Designing a nanobody against a HalX domain-containing protein

A phenylalanine near the end of the target's chain is the landmark of this site: the starting nanobody meets it with residues from CDR1, CDR3 and the framework. The target is a HalX domain-containing protein, and the largely helical site mixes greasy side chains with acidic ones. All structures here are computed, and the binding outcomes come from scoring their interfaces, so nothing has been measured.

Target sequence: MCLVTAMSTDTEPAGVVEDESFFRTLVEKLLGLSSFGDQSRQFFAISRKIATLESEKRASELEDNDTYRQLVARREELDTDLDDAVGGMDDDDLEAAFRDL

Starting nanobody: EVQLVESGGGLVRAGGSLRLSCAASLRTDDVRILAMGWFRQDPGKEREFVAAIRLRDGRTSYPDSVKGRFTISKDNARNAVYLQMNNLKPEDTAVYYCAVLAVSAGPDGLNRYWGQGTQVTVSS

Predicted structure:
């Protein structure tokens, strides 16, 4: 536990000894990455649901399954959103993501 | 999670060429690679950015020090990237590290992975 209390939400703590979480959050905010965590978790949760359906059902059953089709479409949306976030980085932002994470 | 296998380093005379390879293996389906790249490092110095490529659309980035001499390319089917290095100079001598920028299901979301590095030595 650093000597600085967790009460400093709107003020800078004394020194930069809090943890990597503060630095990572600042880098993600500066790079426009604050929603990556939520989007990636949804992408992988949906991917697991799709994999379960594919392991339990035949291809003909999947073609007629509205839930399956909706999950596949949503995964494609999330996949595109993740790629667009990286595609929206300029060269300096991309280098910083590699260097500072 | 992500294992990086690098190859292609070695000793070459100035003016020569080398091609580095880096293949990423996903041990789980909980990781999605968004970009790959190369950094290099001399002993006692900070790592220097060399090249990056966005895997979806293939856009590349290079610093001025290698622009026109180095080319990064991708093979999406293999999660692999290559660095073609032409007209090598003694200043290019370094350990070259492959890097991956990926998202995962973990609490941080966005993560970076490094290879073990491969030595490139350019003799005068």
């Amino acid at each position: 536990m650093c000597l600085v209390t967790a009460m400093s939400t709107d003020t800078e703590p004394a020194g930069v000894v809090e943890d990597e979480s503060f630095f990572r959050t600042l880098v993600e905010k500066l790079l426009g990455l604050s929603s990556f965590g939520d989007q990636s978790r949804q992408f992988f949760a949906i991917s697991r649901k799709i994999a379960t359906l594919e392991s339990e059902k035949r291809a003909s059953e999947l073609e007629d399954n509205d839930t399956y089709r909706q999950l596949v479409a949503r995964r494609e949306e999330l996949d595109t959103d993740l790629d667009d976030a990286v595609g929206g980085m300029d060269d300096d932002d991309l280098e910083a993501a590699f260097r500072d994470l | 999670e992500v294992q990086l296998v690098e190859s292609g380093g070695g000793l070459v005379r100035a003016g020569g060429s080398l091609r580095l390879s880096c293949a990423a293996s996903l041990r789980t389906d909980d990781v999605r690679i968004l970009a790959m790249g190369w950094f290099r490092q001399d002993p006692g110095k900070e790592r220097e950015f060399v090249a990056a490529i966005r895997l979806r659309d293939g856009r590349t980035s290079y610093p001025d020090s290698v622009k026109g001499r180095f080319t990064i390319s991708k093979d999406n089917a293999r999660n692999a990237v290559y660095l073609q290095m032409n007209n090598l100079k003694p200043e290019d001598t370094a350990v070259y590290y492959c890097a991956v920028l990926a998202v995962s299901a973990g609490p941080d979301g966005l993560n970076r992975y490094w290879g073990q590095g491969t030595q490139v030595t350019v003799s005068s």

Residues are numbered sequentially along each chain, with no antibody numbering scheme. Every swap is in the nanobody, and each variant is made from, and compared with, the best design so far.

Problem: Pro107 in CDR3 only grazes the target's Arg41. What does P107Y do?

Solution: The variant is predicted to bind more tightly, and the swap is kept. Tyr107 merely brushes the target's Ser40, but its neighbours change partners. The nanobody's Asp108 and Arg112 gain salt bridges to the target's Arg41 and Asp100, respectively, while a few other contacts lapse. Removing proline's backbone constraint may let the loop settle better.

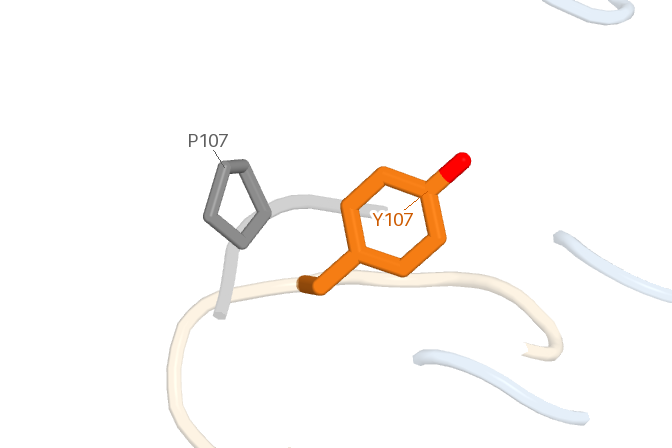
P107Y, with no target residue near enough to draw; close-ups show the old side chain in gray, the new in orange and target residues in blue. Only one of the repeated predictions is pictured each time, with dashes for its possible hydrogen bonds; the text goes by what most predictions agree on, which may be fewer bonds.

Problem: Leu110 in CDR3 rests against the target's Phe36. How does L110F fare?

Solution: It is expected to enhance affinity and is carried forward. Phe110 keeps Phe36 and also reaches the target's Val86 and Met89, although the nanobody's Val103 slips off the target's Leu82. The broader ring probably covers this hydrophobic patch more fully.

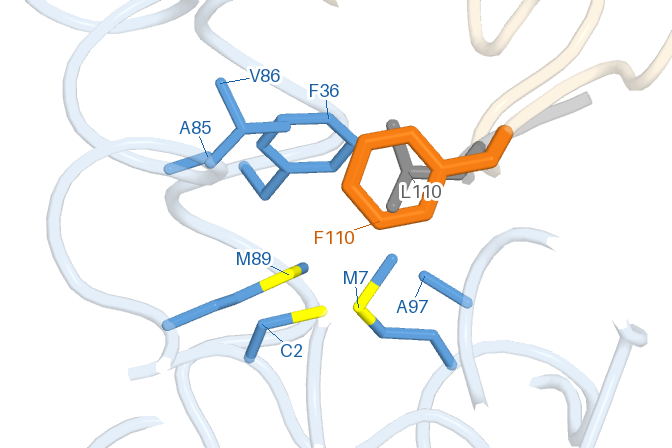
L110F among target residues including Phe36, Val86 and Met89.

Problem: Val103 in CDR3 lies against the target's Phe36 and Phe44. What follows from V103L?

Solution: Predicted binding is weaker, so valine stays. Leu103 holds both rings and adds the target's Leu82, but the nanobody's Leu34 loses that same residue. The longer side chain may simply displace a well-placed neighbour.

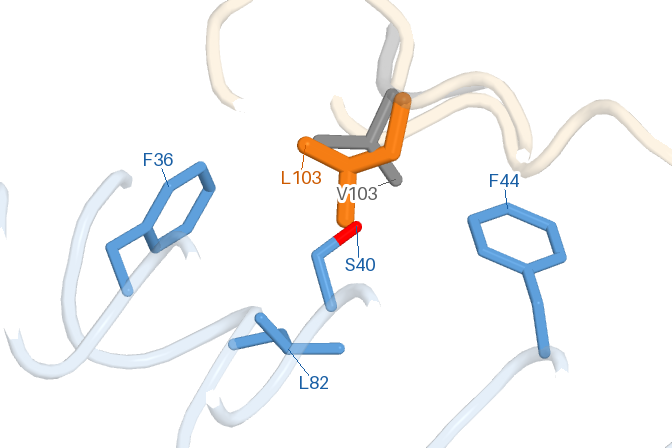
V103L with the target's Phe36, Ser40, Phe44 and Leu82.

Problem: Tyr107 in CDR3 makes only glancing contact with the target's Ser40. What happens with Y107S?

Solution: The score is essentially unchanged, and tyrosine is retained. Serine skims Ser40 just as lightly. Since a small side chain does as well as the ring, the earlier gain probably came from removing proline.

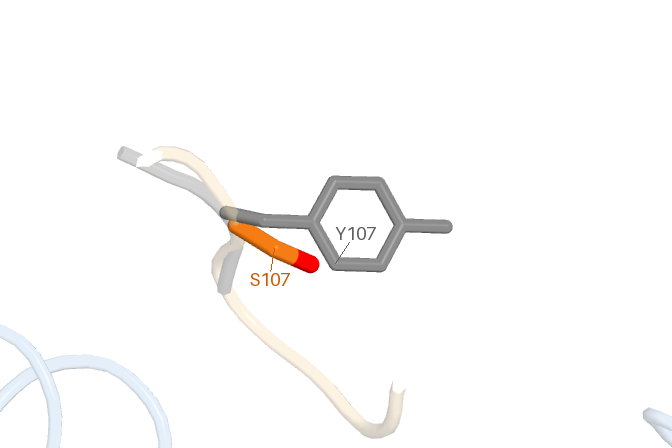
Y107S, with no target residue close enough to appear.

Problem: Ala105 in CDR3 touches the target's Phe44. What is the effect of A105M?

Solution: Predicted affinity holds level, and the swap is not adopted. Met105 still touches only Phe44. Elsewhere the nanobody's Val103 regains the target's Leu82, while its Asp108 leaves the target's Gly37. The extra length seems to find little more surface to cover.

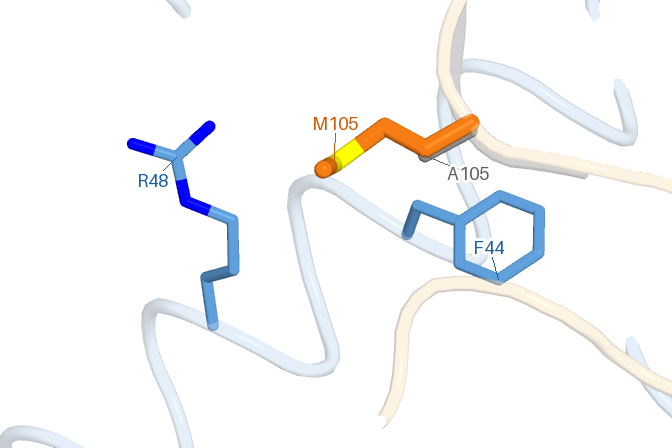
A105M beside the target's Phe44 and Arg48.

Problem: The nanobody's Gly37, in CDR1, is at the very edge of contact with the target's Phe98. How does G37R turn out?

Solution: It is predicted to impair binding severely, and glycine stays. Arg37 lies against Phe98 and forms a salt bridge with the target's Glu95, but the whole nanobody shifts. Its framework residues Phe39 and Arg47 lose the target's Arg99, and its Ala52 loses the target's Leu94. There is probably no room for a long side chain here, whatever its charge offers.

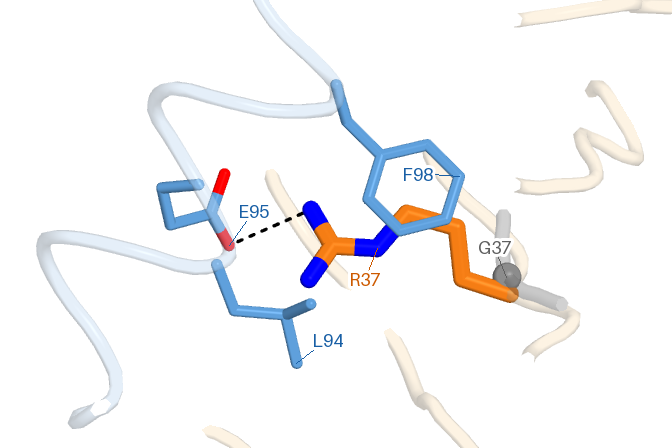
G37R with the target's Leu94, Glu95 and Phe98.

Problem: Arg59 in CDR2 leans on the target's Gly87 and hydrogen-bonds to its backbone. What comes of R59Y?

Solution: This variant is inferior by the score and is set aside. Tyr59 hydrogen-bonds to the target's Asp91 instead, and the nanobody's Arg54 takes over the packing against Gly87. Arginine likely suits the spot better because backbone carbonyls at a helix end, surrounded by acidic residues, welcome a positively charged donor.

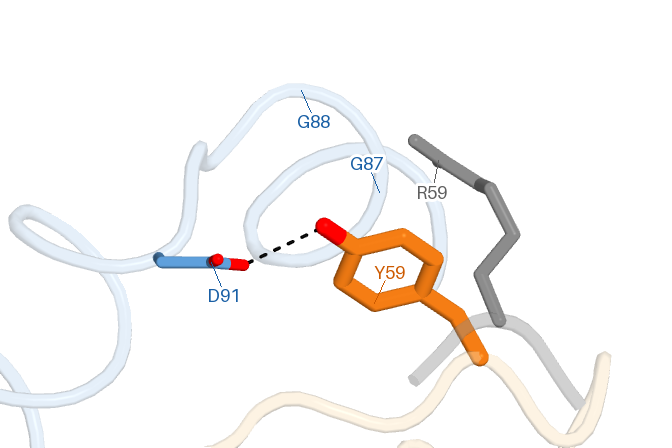
R59Y near the target's Gly87, Gly88 and Asp91.

Problem: Ala52 in CDR2 sits against the target's Leu94 and Phe98. What does A52Y bring?

Solution: The variant is predicted to bind far more weakly, so alanine remains. Tyr52 keeps Leu94 but not Phe98. The nanobody's Ala35 also loses Phe98, its Phe39 loses the target's Arg99, and its Arg54 loses a hydrogen bond to the backbone of the target's Val86. New contacts form elsewhere, but the large, rigid ring appears to pry apart a closely fitted region.

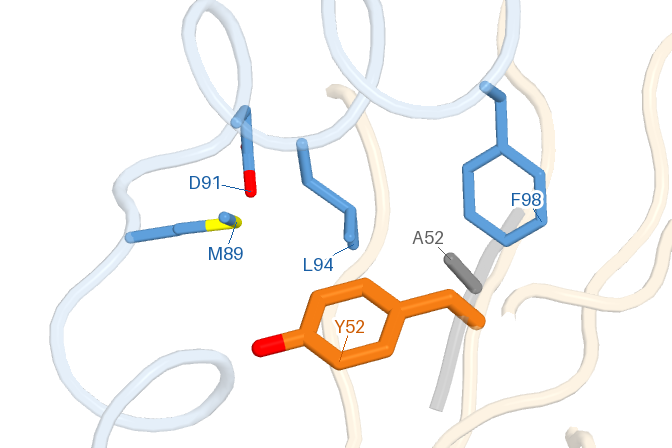
A52Y with the target's Met89, Asp91, Leu94 and Phe98.

Problem: Ala99 in CDR3 also contacts the target's Phe98. Where does A99L lead?

Solution: It is expected to reduce affinity and is dropped. Leu99 touches the same ring and gains no new partner. Crowding around Phe98 is a plausible cause, though the contacts do not show it directly.

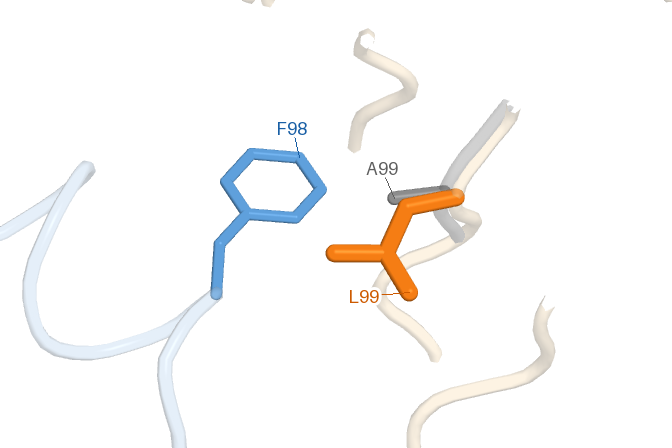
A99L next to the target's Phe98.

Problem: Leu101 in CDR3 nestles against the target's Ala97 and Phe98. How does L101V compare?

Solution: Weaker binding is predicted, and leucine keeps its place. Val101 has the same partners, so the contacts alone do not explain the loss. The shorter side chain may fill the space less snugly.

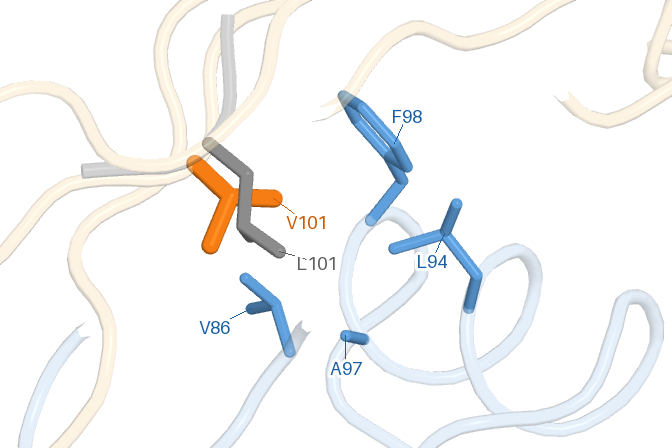
L101V with the target's Val86, Leu94, Ala97 and Phe98.

Problem: Leu34 in CDR1 lies across the target's Leu82, Asp83 and Val86. What is the result of L34Y?

Solution: Expected affinity falls sharply, and the swap is discarded. Tyr34 hydrogen-bonds to the target's Asp79 but gives up Val86. Among the surrounding rearrangements, the nanobody's Arg32 cedes its salt bridge with Asp83 to Arg54, which loses its bond to the Val86 backbone, and Ala52 comes away from the target's Phe98. The ring seems too long for a spot that leucine fits well.

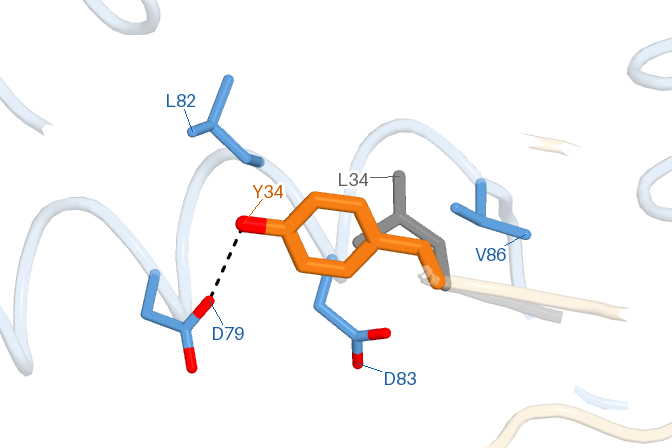
L34Y with the target's Asp79, Leu82, Asp83 and Val86.

Problem: Arg32 in CDR1 rests on the target's Phe43 and forms salt bridges with its Asp79 and Asp83. What does R32K change?

Solution: The swap is predicted to improve binding and joins the best design so far. Lys32 preserves the salt bridges and the Phe43 contact, and now also packs against the target's Asp79 and Leu82. Its slimmer tip may let it lie closer to the helix while delivering the same charge.

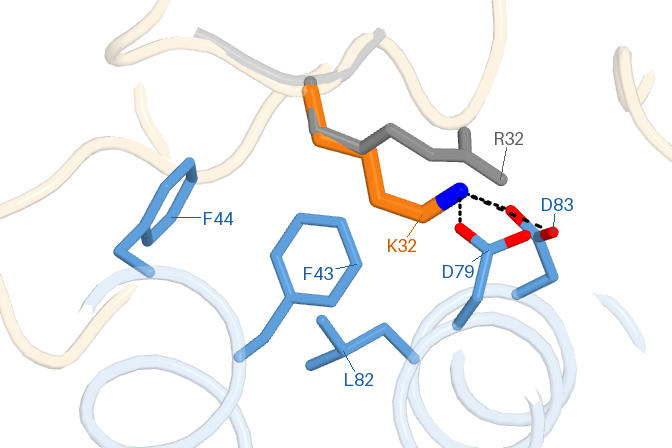
R32K with the target's Phe43, Phe44, Asp79, Leu82 and Asp83.

Problem: Ser104 in CDR3 skims the target's Ser40 and Phe44. How does S104R perform?

Solution: No real change in binding is predicted, so serine stays. Arg104 brushes the same residues and finds no salt bridge. Its charge probably remains out in the solvent.

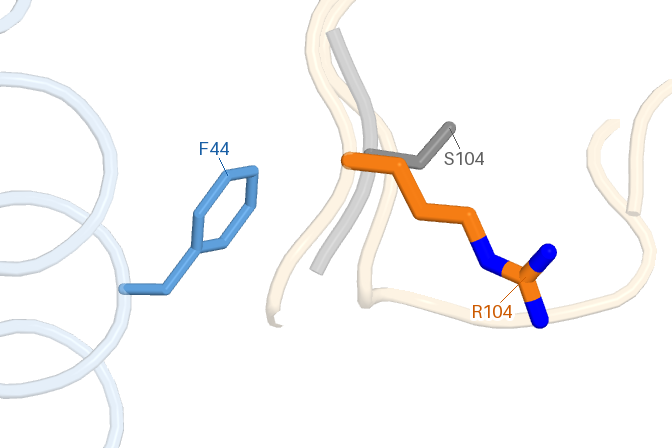
S104R beside the target's Phe44.

Problem: Ala52 in CDR2 still contacts the target's Leu94 and Phe98. What about A52L?

Solution: The variant scores about the same as the best design so far and is not taken up. Leu52 keeps both partners and adds the target's Glu95. Leucine can apparently adapt to a space that tyrosine's ring disrupts, though the added contact earns nothing.

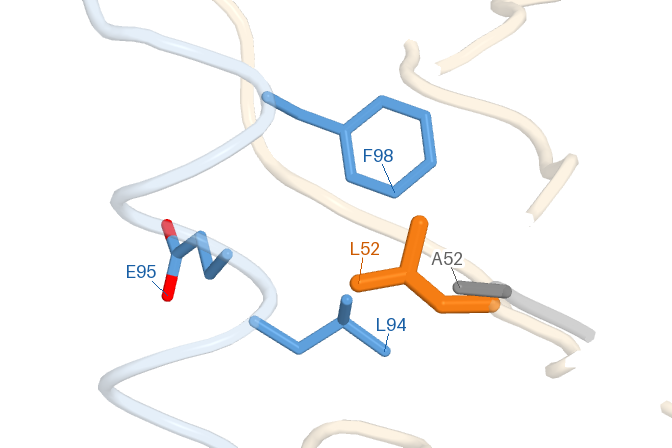
A52L with the target's Leu94, Glu95 and Phe98.

Problem: Ile33 in CDR1 has no consistent contact with the target. What happens with I33L?

Solution: Expected affinity is much as before, and isoleucine is kept. Leu33 only just reaches the target's Asp83. Exchanging similar side chains at the margin of the interface likely alters too little to matter.

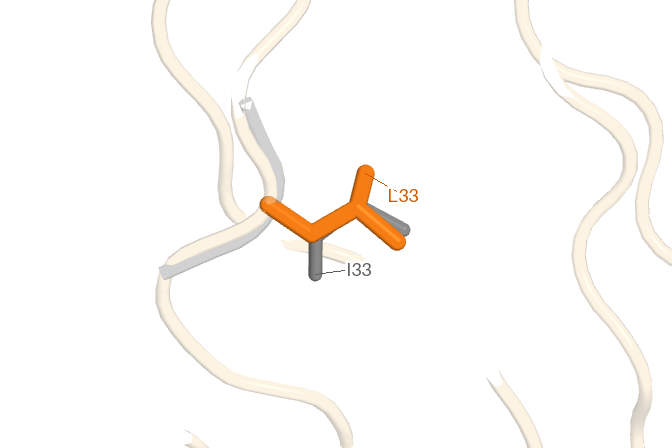
I33L, with no target residue within drawing distance.

Problem: Asn111 in CDR3 makes no lasting contact with the target. What does N111T do?

Solution: The variant is superior by the score, and the swap is kept. Thr111 has no regular partner on the target either. The nanobody's Val103 regains the target's Leu82, but that also happens with A105M to no benefit, so the contacts leave the gain unexplained. Threonine may help steady the loop.

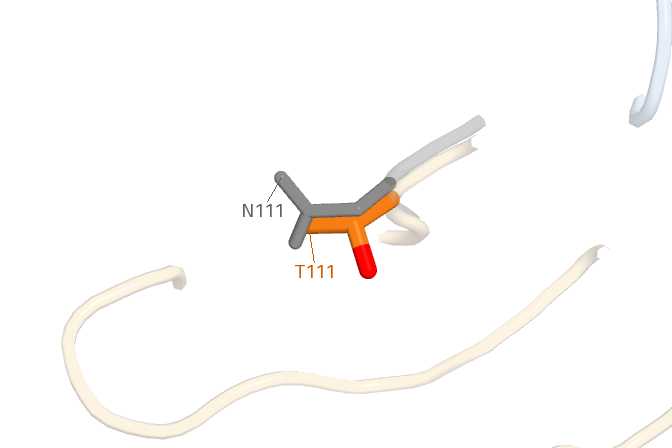
N111T, with no target residue near enough to show.

The best design overall carries R32K, P107Y, L110F and N111T. It is predicted to bind far more tightly than the starting nanobody, and its interface is modelled with confidence.

Final nanobody: EVQLVESGGGLVRAGGSLRLSCAASLRTDDVKILAMGWFRQDPGKEREFVAAIRLRDGRTSYPDSVKGRFTISKDNARNAVYLQMNNLKPEDTAVYYCAVLAVSAGYDGFTRYWGQGTQVTVSS

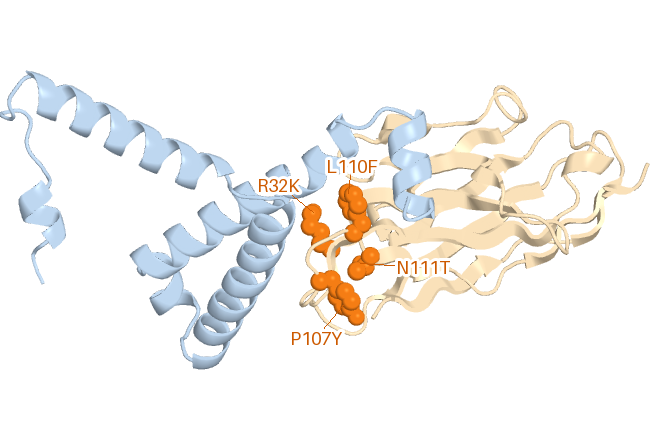
The whole final complex, with the target in pale blue, the nanobody in pale orange and the side chains that differ from the start as orange spheres.

The predictions favor a close hydrophobic fit around the target's Phe98, supplied by the nanobody's Ala35, Phe39, Ala52, Ala99 and Leu101. Position 99 does better with alanine than leucine, position 52 accepts either, and position 101 prefers leucine to valine. Over the target's Phe36, Leu82, Val86 and Met89, they favor a phenylalanine at 110 alongside leucine at 34 and valine at 103.

For the acidic helix and its end, the predictions favor positive side chains. The nanobody's Lys32 and Arg56 pair with the target's Asp79 and Asp83, while its Arg54 and Arg59 hydrogen-bond to the target's backbone. In CDR3, Asp108 and Arg112 add salt bridges to the target's Arg41 and Asp100. That loop also scores better without proline at 107 and with threonine at 111, though neither position does much at the interface directly.

What the predictions disfavor most is excess bulk in the closely packed centre, such as arginine at 37 or tyrosine at 34 or 52, even when it brings a new salt bridge or hydrogen bond. At the margins, the swaps tried at 33, 104 and 105 make little difference to predicted binding.